Researcher: The target is a DUF1805 domain-containing protein from Lentisphaeria, or one domain of it: MTSETLEIDGTPFTGVRLRTEHTTLLLIQGKKANLGCAYFSLGPADKLGDRFAIVTGVKSFDEMLEARVVAVSNTAALCGVKPEMTGREALLRMERN

The starting design is an 80-residue minibinder: SLRKRMEAAINRVFDRYKKTGDLDELIDGLLAVLKKYRDLSAADFNKAVVAMAARFDEDLSSADFNKVGKALLKWHRENP

Where do they meet?

Modeller: Binder helices 3 and 4 cover the target helix spanning Asn74 to Cys79 and reach nearby target residues, including Val72, Lys82 and Pro83. Every structure and binding effect here is computed, not measured.

Researcher: What does the binder swap p.Phe56Met do?

Modeller: Phe56, in helix 3, rests against target Leu78. With methionine the modelled interface improves greatly, making this design the incumbent. Met56 only grazes Leu78, while binder Asn66 gains a hydrogen bond to target Arg93 and binder Phe65 loses target Cys79. A flexible side chain may let the helices settle better.

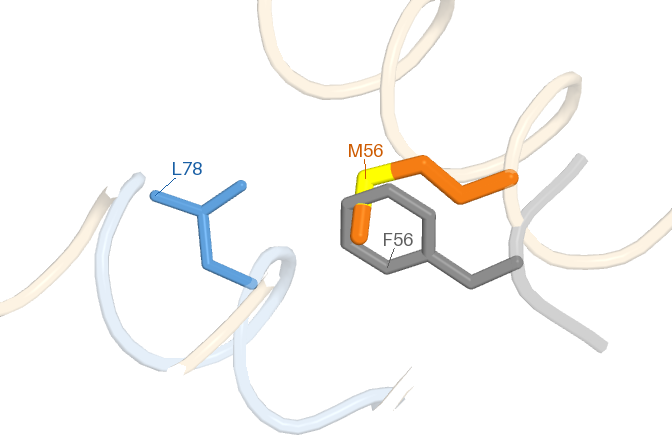
The p.Phe56Met swap beside target Leu78, with the old side chain gray, the new orange and target residues blue. Each close-up shows one of several predicted models, with close polar atoms joined by dashes; the text follows the consensus of the predictions, so the two can differ.

Researcher: And p.Val49Met?

Modeller: Val49, also in helix 3, sits against target Asn74 and Leu78. This design is predicted to bind worse, so valine stays. Methionine keeps both partners, leaving the loss unexplained by contacts.

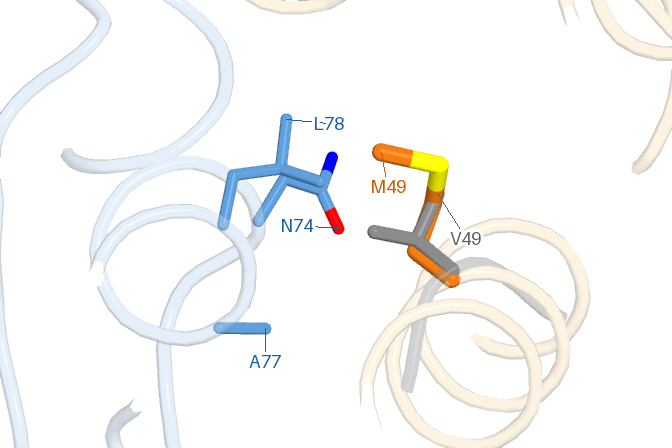
Target Asn74, Ala77 and Leu78 around p.Val49Met.

Researcher: What about p.Val50Ile next door?

Modeller: Val50 touches target Pro83. The swap is predicted to be tolerated, without real gain, and the incumbent stands. Isoleucine also reaches target Val72, a contact that apparently adds little.

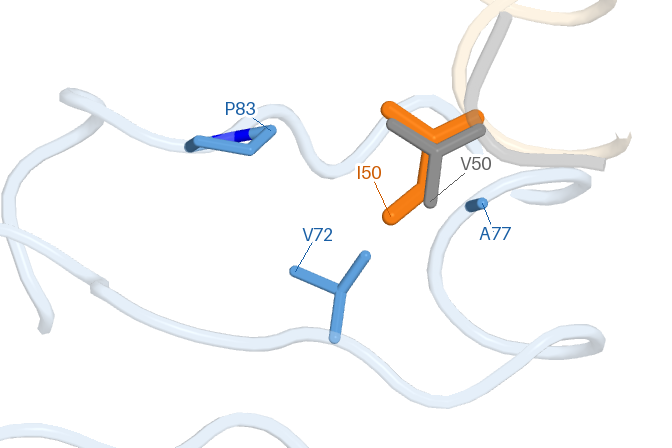
Target Val72, Ala77 and Pro83 around p.Val50Ile.

Researcher: How does p.Val49Asp fare?

Modeller: Replacing the valine against target Asn74 and Leu78 with aspartate is predicted to be severely damaging, and is not kept. No reliable bound arrangement emerges. Burying a charge beside leucine is probably costly.

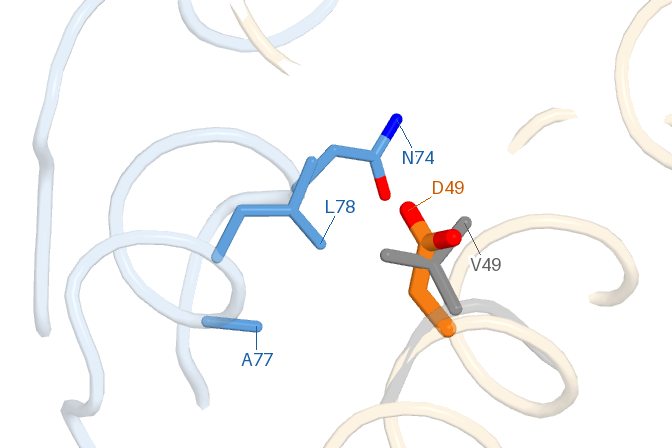
The p.Val49Asp variant laid onto the earlier pose, with target Asn74, Ala77 and Leu78.

Researcher: In helix 4, what does p.Leu73Met do?

Modeller: Leu73 contacts target Thr75 and Leu78. The design is predicted to bind better and becomes the incumbent. Met73 keeps both and adds target Cys79, plausibly through its longer reach. Binder His76 now packs against and hydrogen-bonds to target Asn74, while binder Asn66 loses its bond to target Arg93.

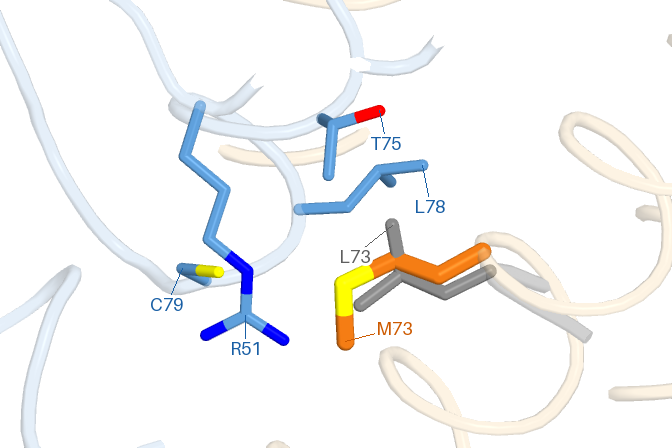
Target Arg51, Thr75, Leu78 and Cys79 around p.Leu73Met.

Researcher: And p.Asn66Asp?

Modeller: Asn66, in helix 4, just brushes target Asn97. The swap is predicted to be harmless but no advance, so it is left out. Aspartate makes the same faint contact, perhaps too peripheral for its charge to matter.

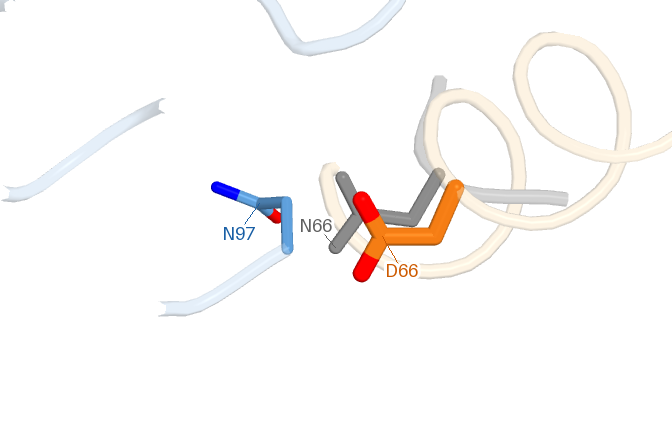
Target Asn97 beside p.Asn66Asp.

Researcher: What does p.Val49Met do with Met73 present?

Modeller: Val49 still lies against target Asn74 and Leu78. The modelled interface deteriorates, and the incumbent holds. Methionine meets the same residues, but may be too long to fit comfortably.

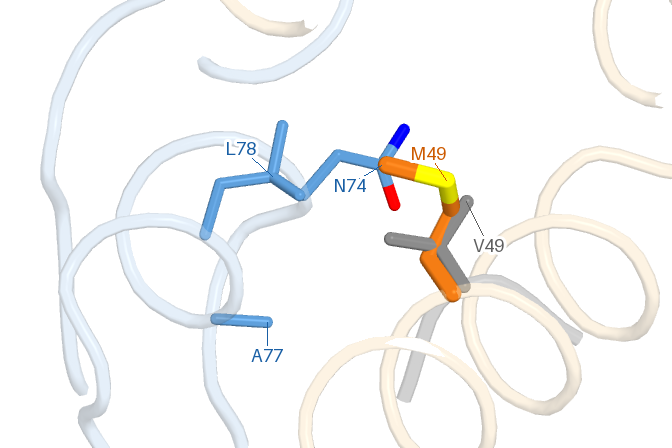
The p.Val49Met swap near target Asn74, Ala77 and Leu78.

Researcher: What about p.Met73Phe?

Modeller: Met73 spans target Thr75, Leu78 and Cys79. Phenylalanine is predicted to be harmful, so methionine remains. The ring reaches the same partners. A flexible, unbranched chain may follow this surface better than either a ring or leucine.

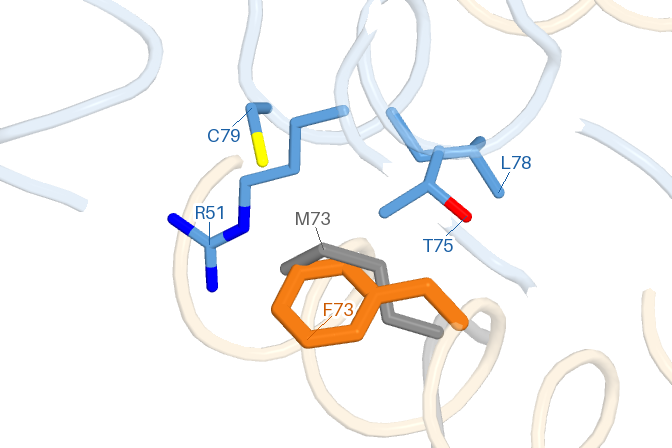
Target Arg51, Thr75, Leu78 and Cys79 around p.Met73Phe.

Researcher: And p.Asn46Tyr, in helix 3?

Modeller: Asn46 hydrogen-bonds to target Asn74 and the backbone of target Val72. This design is predicted to bind far worse and is set aside. It has no dependable pose; tyrosine is probably too bulky to reproduce the small amide's bonds.

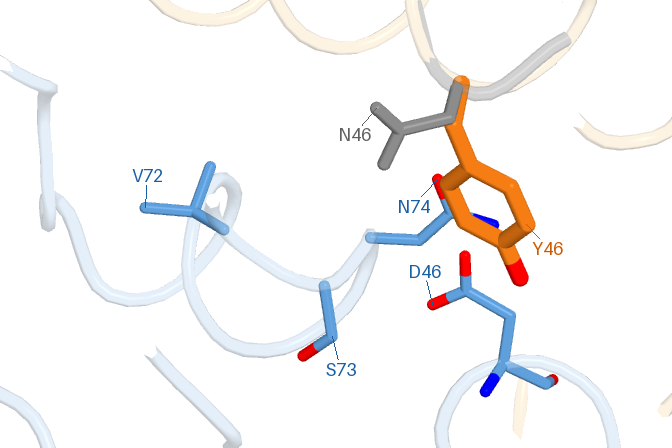
The p.Asn46Tyr variant laid onto the earlier pose, with target Asp46, Val72, Ser73 and Asn74.

Researcher: How does p.His76Leu fare?

Modeller: His76, in helix 4, contacts target Asp46 and Asn74, hydrogen-bonding to the latter. The swap is predicted to be advantageous and joins the incumbent. Leu76 only skims target Asn74 and Leu78, while binder Phe45 gains contact with that asparagine. Histidine's bond may not repay the cost of shedding water.

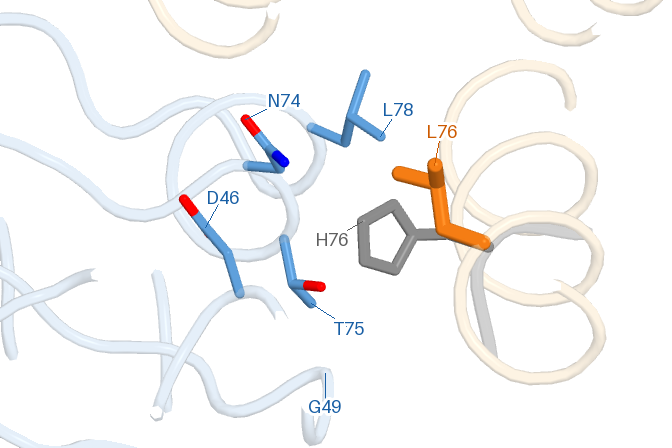
Target Asp46, Asn74, Thr75 and Leu78 around p.His76Leu.

Researcher: With Leu76 in place, what about p.Val49Met?

Modeller: Valine's partners remain target Asn74 and Leu78. Methionine is again predicted to be harmful and is dropped. Its contacts match valine's, but the repeated loss across backgrounds suggests a space suited to something compact.

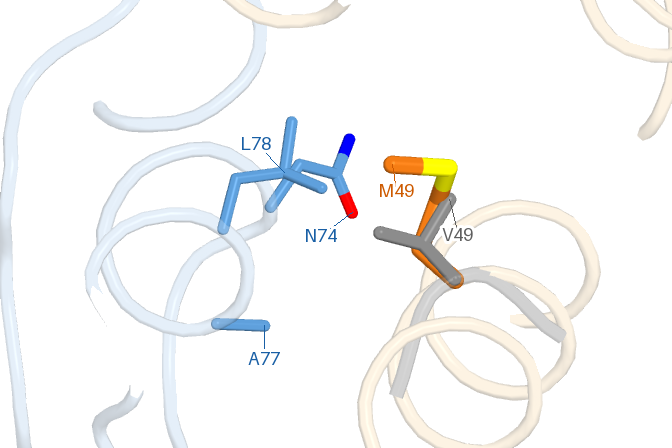
A view of p.Val49Met with target Asn74, Ala77 and Leu78.

Researcher: And p.Pro80Val, at the binder's tail?

Modeller: Pro80 lightly touches target Lys47. The modelled interface deteriorates, so proline stays. Valine grazes target Asp46 and Lys47; such faint contacts don't explain the result.

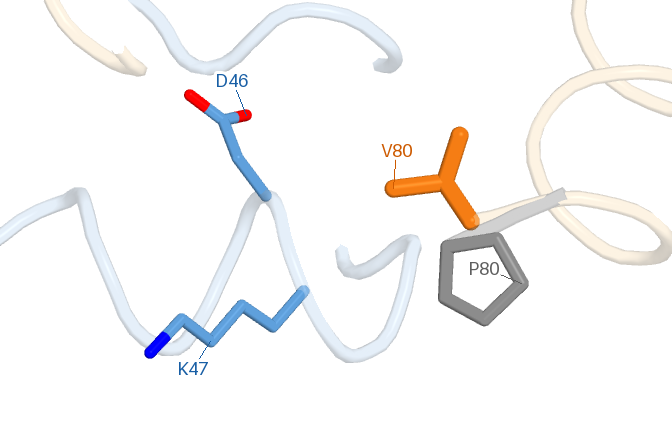
Target Asp46 and Lys47 beside p.Pro80Val.

Researcher: What does p.Phe45Trp do?

Modeller: Phe45, in helix 3, leans on target Asn74. The design is predicted to bind worse than the incumbent, which stands. Tryptophan meets the same residue, so its bulk may crowd the site without adding a partner.

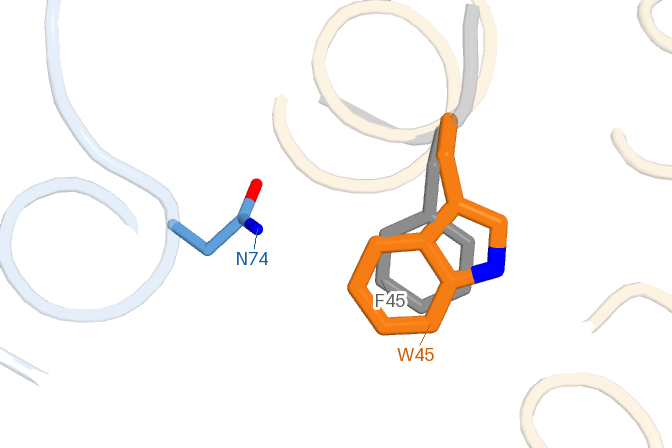
Target Asn74 beside p.Phe45Trp.

Researcher: How about p.Asn46Thr?

Modeller: Asn46 bridges the target's Val72 backbone and Asn74. Threonine is predicted to be highly damaging and is rejected. It bonds only to Asn74, and binder Ala53 loses contact with target Ala77. Together with tyrosine, this suggests the bridge needs asparagine's length and geometry.

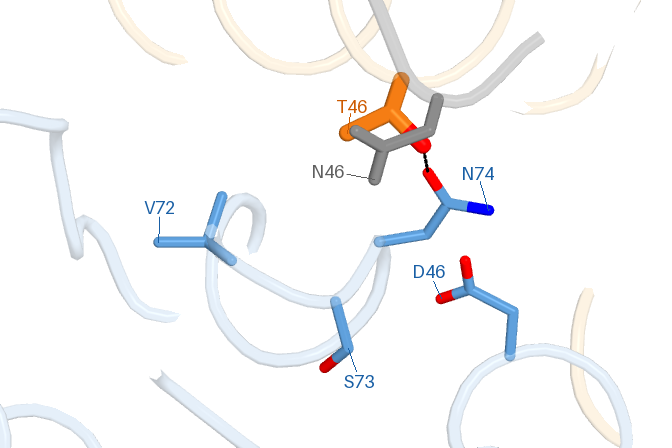
Target Asp46, Val72, Ser73 and Asn74 around p.Asn46Thr.

Researcher: And p.Leu76Gly?

Modeller: Leu76 sits at the fringe of target Asn74 and Leu78. The swap is predicted to be harmful, so leucine is retained. Glycine makes no lasting target contact and may loosen the helix; leucine favors helices more than either glycine or histidine.

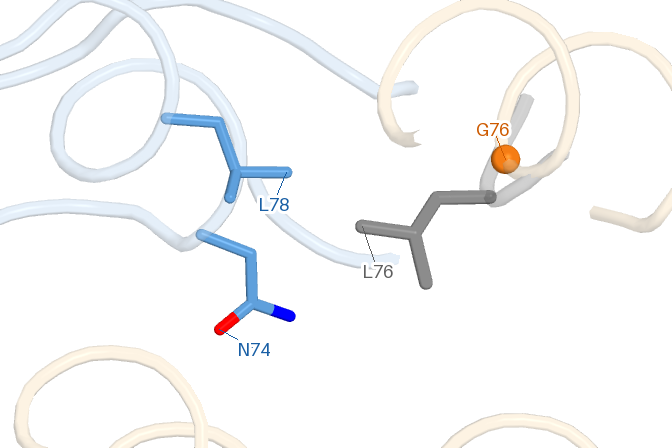
Target Asn74 and Leu78 beside p.Leu76Gly.

Researcher: What about p.Phe65Leu?

Modeller: In the incumbent, Phe65 of helix 4 covers target Leu78, Cys79 and Gly80. With leucine the modelled interface deteriorates, and the swap is discarded. Leu65 holds no steady contact, probably lacking the ring's reach.

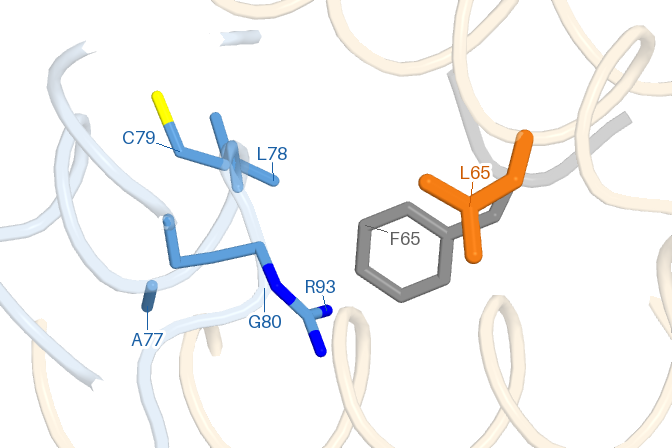
Target Leu78, Cys79, Gly80 and Arg93 around p.Phe65Leu.

Researcher: Which design is best overall?

Modeller: It is p.Phe56Met/p.Leu73Met/p.His76Leu, predicted to bind far better than the start, with a confidently modelled interface: SLRKRMEAAINRVFDRYKKTGDLDELIDGLLAVLKKYRDLSAADFNKAVVAMAARMDEDLSSADFNKVGKALMKWLRENP

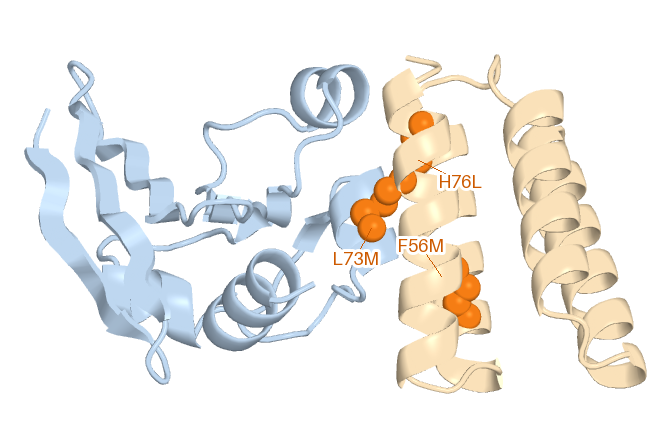
The final complex, target pale blue and binder pale orange, with side chains differing from the start as orange spheres.

Researcher: What does this target want from a binder?

Modeller: The predictions favor a nonpolar cluster around target Leu78: compact Val49, flexible Met56 and Met73, and aromatic Phe65. Beside it, they favor binder Asn46 bridging the target's Val72 backbone and Asn74, with phenylalanine at binder position 45 and leucine at 76. Binder Ala53 and Leu72 add packing, and Asp57 forms a salt bridge with target Lys82, though no swap tests these.

Above all, the predictions argue against aspartate at binder position 49 and tyrosine or threonine at 46. They also disfavor the bulkier side chains tried at 45, 49 and 73, leucine at 65, glycine at 76 and valine at 80.